# Shaping a nanobody against a YcfA family protein

How can a few antibody loops hold a surface that mixes greasy helical side chains, charged groups and loop backbone? Nonpolar groups gain from burial, whereas polar groups need partners to replace the water they lose. This problem was posed by a YcfA family protein from Caldicellulosiruptor acetigenus, and the binder was a nanobody (VHH). Structures and effects on binding alike came from computation, not experiment.

Target sequence: MSHIEKLLKNLEENPKHVSFTDLDKILKYFGFERREPKGGSSHVTYSHPLLTEILTIPKGSKHVKPIYAKKALKLINELKNNFGSDKNGL

Starting nanobody: QVQLVETGGGLVQAGGSLRLSCATSGFISNIMFWGWYRQAPGKERELVASINIFGTTNYADSVKGRFTISRDNAKNTISLEMNSLKPDDTAVYYCNIRTVYNLDKHNWGQGTQVTVSS

Structure prediction before any mutation:
């Protein structure tokens, strides 16, 4: 099982125990782009070309509050559903 | 930018085995789909096996039970284990990826020839 697969499994099973660093790795793996607004913003944002919703996560905590971990998982599952329509004819 | 290099093709007798490999370069985080395709002379290119970023695999009916796709993220490689080869498996085999930015755009390698003699 790859490192990312292990991190994703933990996000799915234990959203209360997800570090910001691990969530960042997961999101970047799935193609999200992180943006850090200038001017002392307390948040970072993640966007994805296939999604309209933007994920905003507070900075300054080593661990991500479960609500943000669950929002990230929701968006990752939305990506999975987009692949579930299988445009390649399988 | 992603670059693809297929290796492992060759001449093998029917019933034999081959293992194809495809080295992928570039940033792995923007690839959502990996596939092996093949094209025999006079035929259209067809999907043989695929795996997506979520680990879901799919196989053409003609190869189910004989071929296995696998992915090694640490080495940026995908592989196709081909067993119980038949002359009908003779084709040029292509590695393919699709990215988050253009899921309808195929990125092809140069291909590797597989020839199965009777």

Numbering is sequential along each chain, not an antibody scheme. Substitutions always belong to the binder, and each round was made from, and compared with, the running best, initially the starting nanobody.

## Round 1

With I to V at position 53 and Y to V at position 101, the binder was predicted to track the running best closely. In CDR2, V53 still rested against target Y29 and F30. In CDR3, V101 lost the tyrosine's hydrogen bond to target E33 and its packing on P49, at surprisingly little apparent cost. Neither substitution was kept.

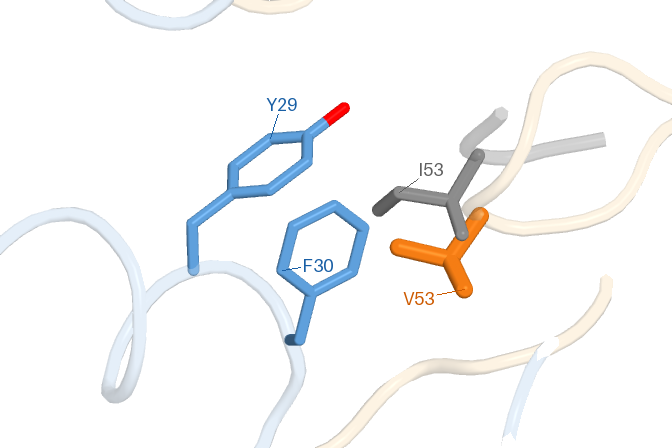
I to V at position 53 beside target Y29 and F30, with the old side chain gray, the new one orange and target residues blue. These views use one predicted model apiece and draw its polar contacts as dashes; the discussion ignores those that don't recur across predictions.

## Round 2

The variant with I to L at position 53 and V to I at position 100 was a weaker predicted binder than the running best. It could not be placed reliably. Binder I53 had met target Y29 and F30, and V100 target H48 and P49; either replacement may have fitted poorly.

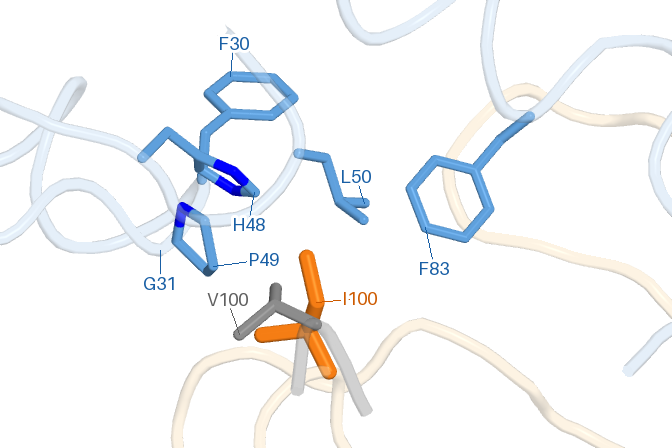
V to I at position 100, near target H48, P49 and L50.

## Round 3

Due to R to N at position 98, the modelled interaction was undermined. This CDR3 arginine had lain against target N88. Asparagine is shorter and uncharged, so lost reach or charge was a possible cause, but the variant's placement was uncertain.

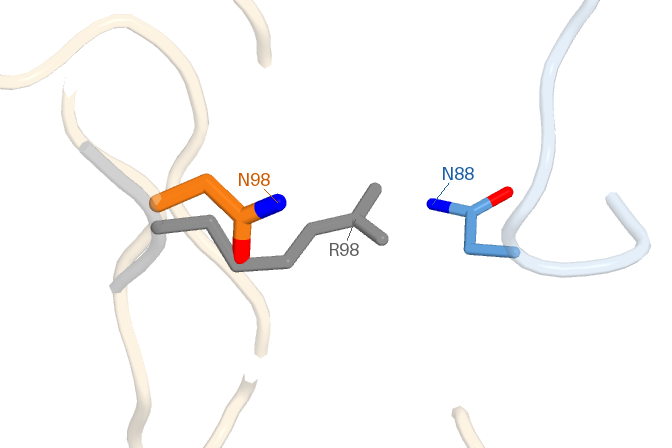
R to N at position 98, overlaid on the earlier pose by target N88.

## Round 4

As a variant of the running best, F to E at position 54 was a weaker predicted binder, with no dependable pose. The CDR2 ring had nestled against target F30, L79 and K80. Burying a carboxylate in that largely nonpolar patch was probably costly, despite the nearby lysine.

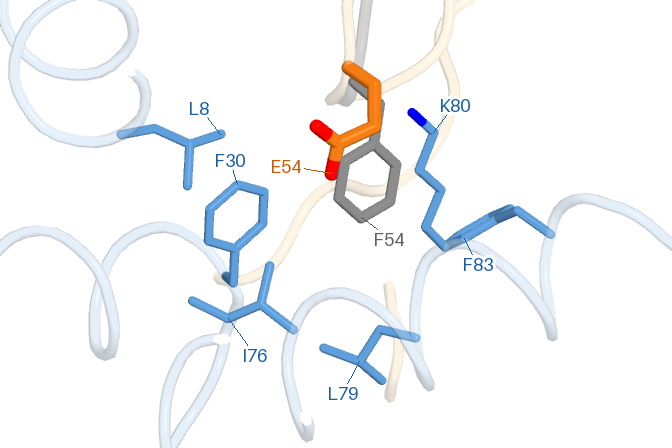
F to E at position 54, overlaid on the earlier pose by target F30, L79 and K80.

## Round 5

Our calculations indicated that F to L at position 54, with R to F at position 98, disfavored complex formation. No trustworthy pose emerged. Leucine preserved the greasiness facing target F30 and L79 but not the flat ring, while phenylalanine removed the charge beside target N88. Their effects could not be separated.

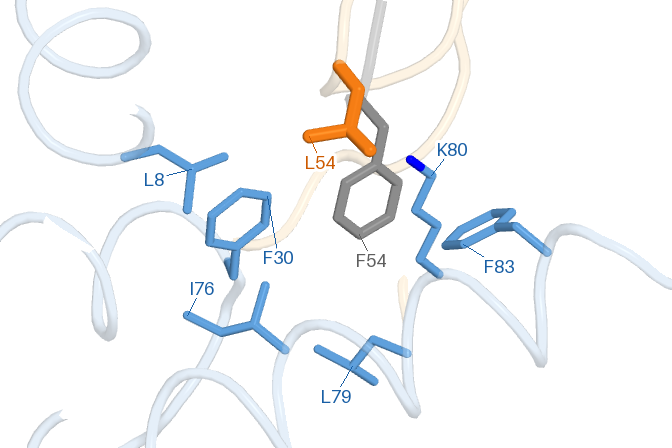
F to L at position 54, overlaid on the earlier pose by target F30, L79 and K80.

## Round 6

With S to L at position 50 and F to Y at position 54, the binder was expected to underperform the running best. Its position on the target was unresolved. Binder S50 had made no lasting contact, yet extra bulk there might have hurt, as might a hydroxyl near target F30 and L79.

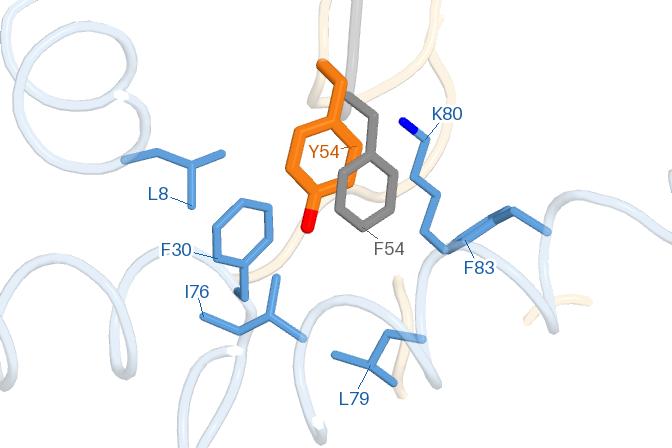
F to Y at position 54, overlaid on the earlier pose by target F30, L79 and K80.

## Round 7

The variant with T to I at position 56 and D to K at position 104 was a stronger predicted binder and became the running best. In CDR2, I56 grazed target K80, where threonine had made no stable contact; CDR3 position 104 stayed disengaged. Binder N52 gained packing on target F83, while R98 left target N88. These small changes did not clearly explain the gain.

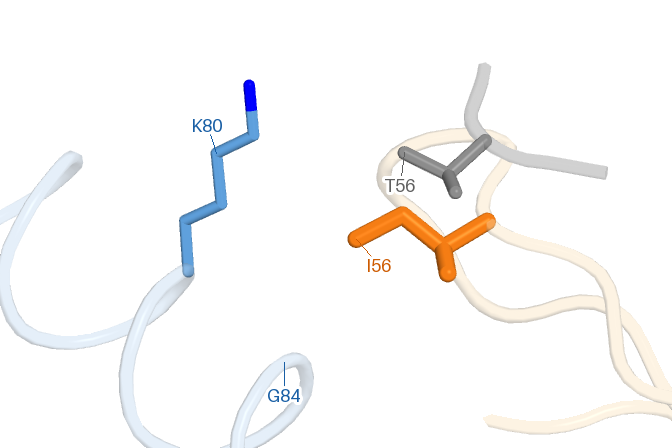
T to I at position 56, near target K80 and G84.

## Round 8

After Y to L at position 59, the modelled interaction was essentially undisturbed. Neither side chain at this CDR2 position engaged the target consistently, which fitted the neutral result. Tyrosine was retained.

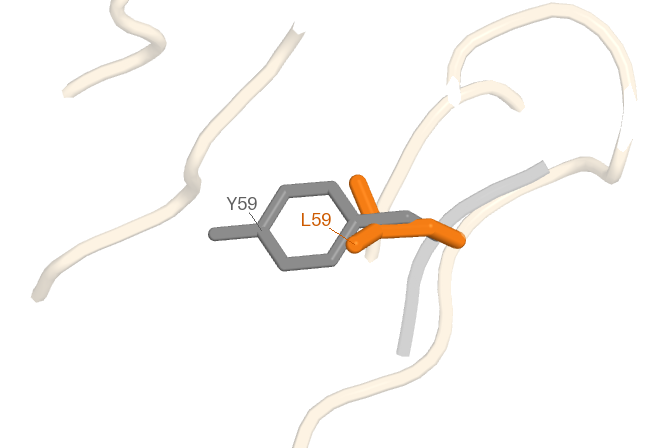
Y to L at position 59, with no target residue close enough to draw.

## Round 9

As a variant of the running best, N to P at position 30 with M to Y at position 32 was a stronger predicted binder, and both CDR1 substitutions were carried forward. Proline packed on target G31, which asparagine had only brushed. Methionine had met target L79 and F83; tyrosine lay against target F30, L50 and F83 and hydrogen-bonded to target H48 and the F30 backbone. A broad ring plausibly suited this hydrophobic cluster, though the pair shared the credit.

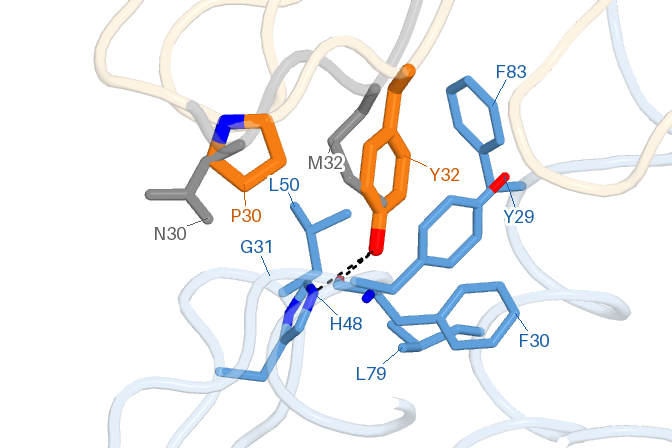
N to P at position 30 and M to Y at position 32, among target F30, G31, H48, L50 and F83.

## Round 10

Our calculations indicated that R to Y at position 98 disfavored complex formation. Arginine had only skimmed target G89 and L90, and tyrosine held no contact. So small a loss suggested that arginine's charge or flexibility mattered beyond its visible packing.

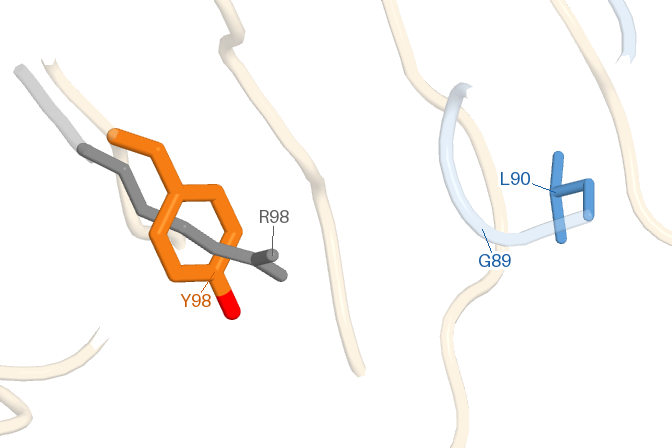
R to Y at position 98, near target G89 and L90.

## Round 11

With P to N at position 30 and I to E at position 56, the binder was predicted to underperform the running best. N30 hydrogen-bonded to the backbone of target Y29, and E56 traded packing on target G84 for a salt bridge with K80. However, the binder shifted, separating its F54 from target L79 and breaking its R71 hydrogen bond to target Y29. The new polar contacts apparently did not repay those losses.

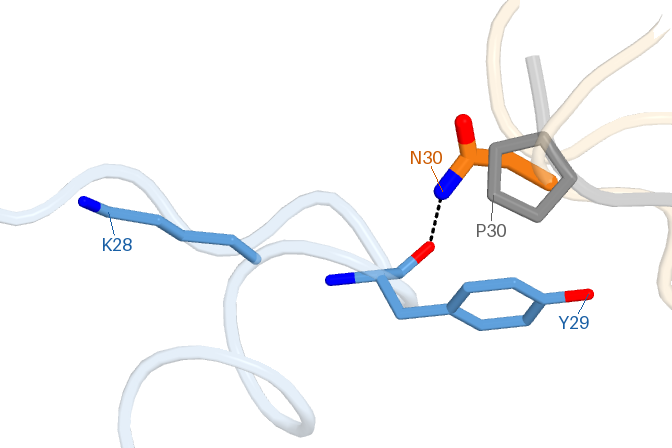
P to N at position 30 by target K28 and Y29, with the old binder overlaid on the new pose.

## Round 12

The variant with Y to N at position 32 was a weaker predicted binder than the running best. Asparagine merely brushed target L50, giving up the ring's packing and hydrogen bonds. It was probably too small and polar for the cluster, and contacts gained elsewhere did not compensate.

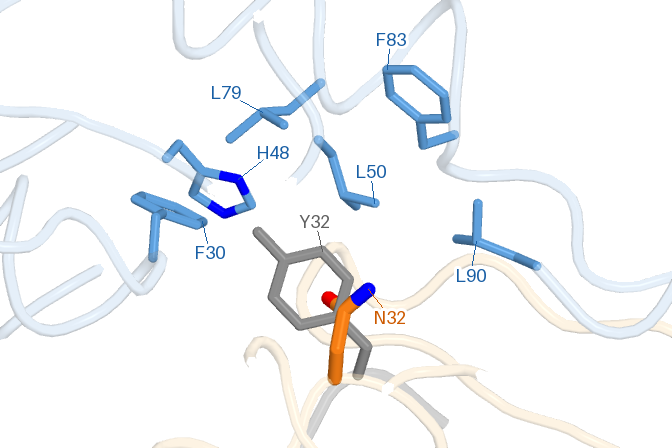
Y to N at position 32, among target F30, H48, L50 and F83.

## Round 13

Due to Y to N at position 32 and F to H at position 33, the modelled interaction was severely undermined. Of the tyrosine's partners, N32 kept only target F83, while H33 kept target N88 but lost G89. The drop exceeded that in round 12, suggesting that the smaller, more polar ring at position 33 added harm.

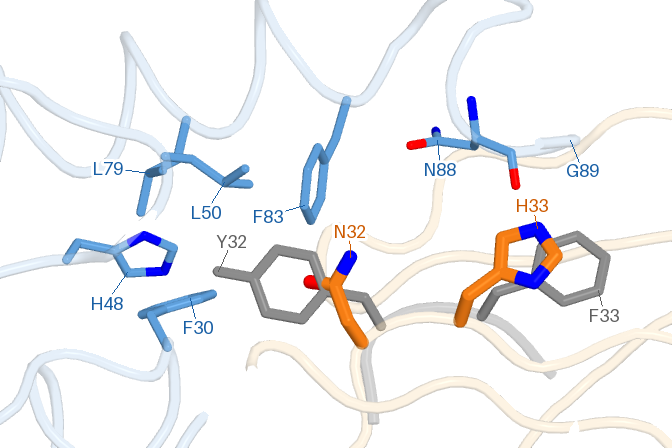
Y to N at position 32 and F to H at position 33, near target L50, F83, N88 and G89.

## Round 14

As a variant of the running best, F to I at position 33 with F to N at position 54 was a far weaker predicted binder, lacking a credible pose. Two rings went at once, one from target N88 and G89, the other from target F30, L79, K80 and F83. Lost nonpolar coverage was a likely cause.

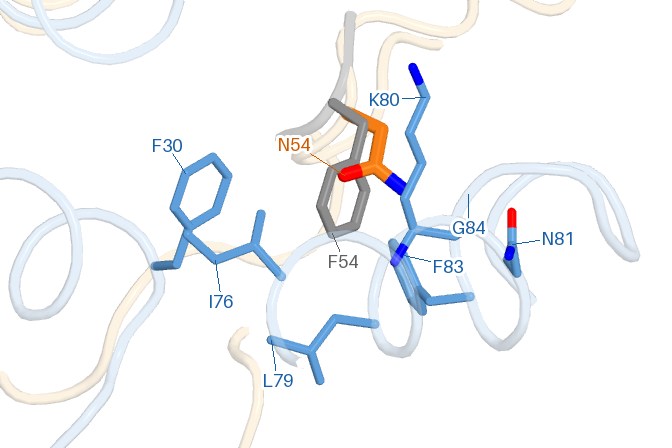
F to N at position 54, overlaid on the earlier pose by target F30, L79, K80 and F83.

## Round 15

Our calculations indicated that P to N at position 30 favored complex formation, and it was kept. Asparagine only brushed target K28 and G31, but binder Y32 gained packing on target L79 and hydrogen bonds to the L79 and F83 backbone. Removing proline's constraint may have let CDR1 settle. In hindsight, this pointed to tyrosine for the gain in round 9 and glutamate for the loss in round 11.

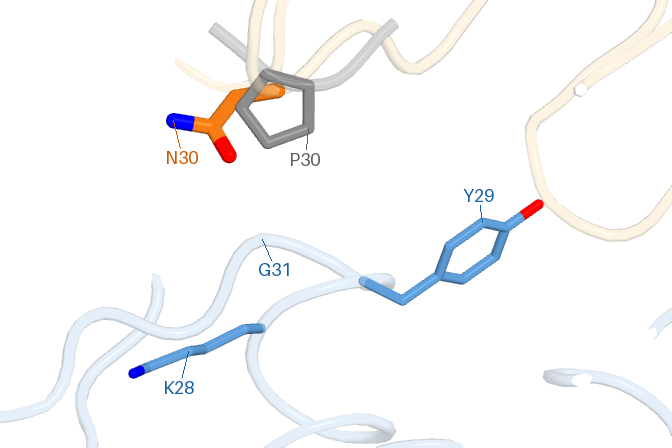
P to N at position 30, near target K28, Y29 and G31.

## Round 16

With R to V at position 98 and L to F at position 103, the binder was expected to fall far below the running best. Arginine had by then formed a salt bridge with target D86 and a hydrogen bond to the N88 backbone; valine could make neither. F103 kept target F83 but exchanged L50 for G89. The pose moved, and binder Y32 lost its newly gained contacts.

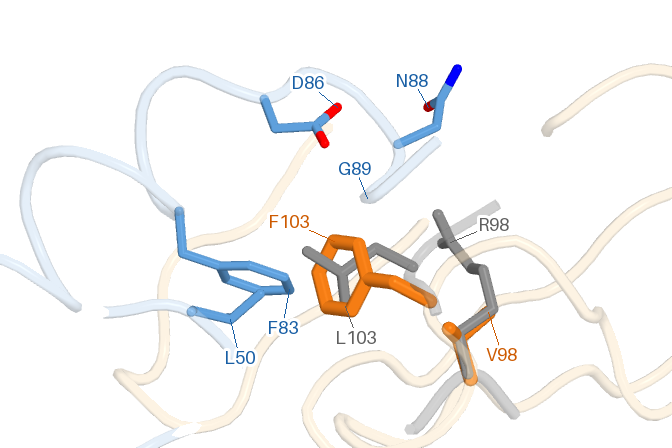
R to V at position 98 and L to F at position 103, near target L50, F83, D86 and N88.

## Round 17

The variant with I to V at position 31 and Y to F at position 32 was a stronger predicted binder, and both were kept. Position 31 made no persistent contact either way. F32 still packed on target L50 and F83 but lost L79 and the tyrosine's backbone hydrogen bonds, while binder F33 gained target G84. The ring may have mattered more than its hydroxyl, although neither substitution was tested alone.

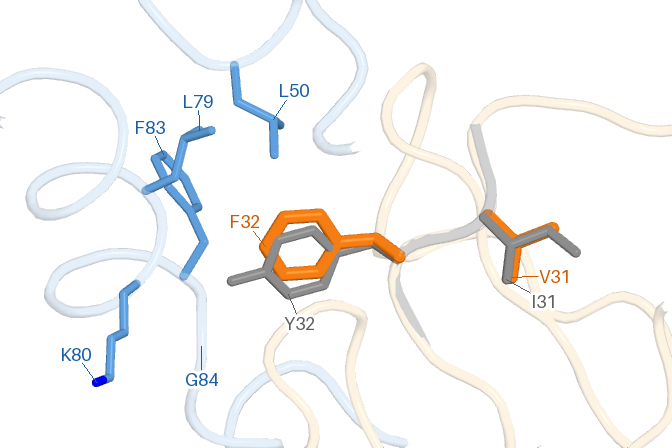
I to V at position 31 and Y to F at position 32, near target L50, L79, F83 and G84.

## What this target wants from a binder

Round 17 gave the overall best design, with a confidently modelled interface and far better predicted binding than the start. It carried V31, F32, I56 and K104.

Final nanobody: QVQLVETGGGLVQAGGSLRLSCATSGFISNVFFWGWYRQAPGKERELVASINIFGITNYADSVKGRFTISRDNAKNTISLEMNSLKPDDTAVYYCNIRTVYNLKKHNWGQGTQVTVSS

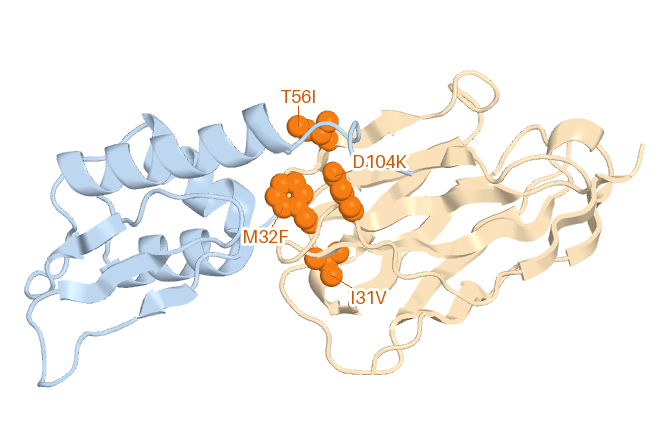
The final complex, with the target pale blue, the binder pale orange and side chains differing from the start as orange spheres.

The predictions favored an aromatic core: phenylalanine at binder position 32 against target L50 and F83, at 33 along target G84 to D86, and at 54 against target F30, I76, L79 and K80. Around it, the preferred design placed aliphatic side chains at binder positions 53, 56, 100 and 103.

At the polar edge, the predictions favored arginine at position 98, facing target D86 and the N88 backbone; every variant replacing it fared worse. Binder R71 and Y101 hydrogen-bonded to target Y29 and E33 respectively, though Y101 appeared dispensable.

The calculations argued against small or polar replacements for the core rings, proline at position 30, and glutamate at 54 or 56, even where a salt bridge formed.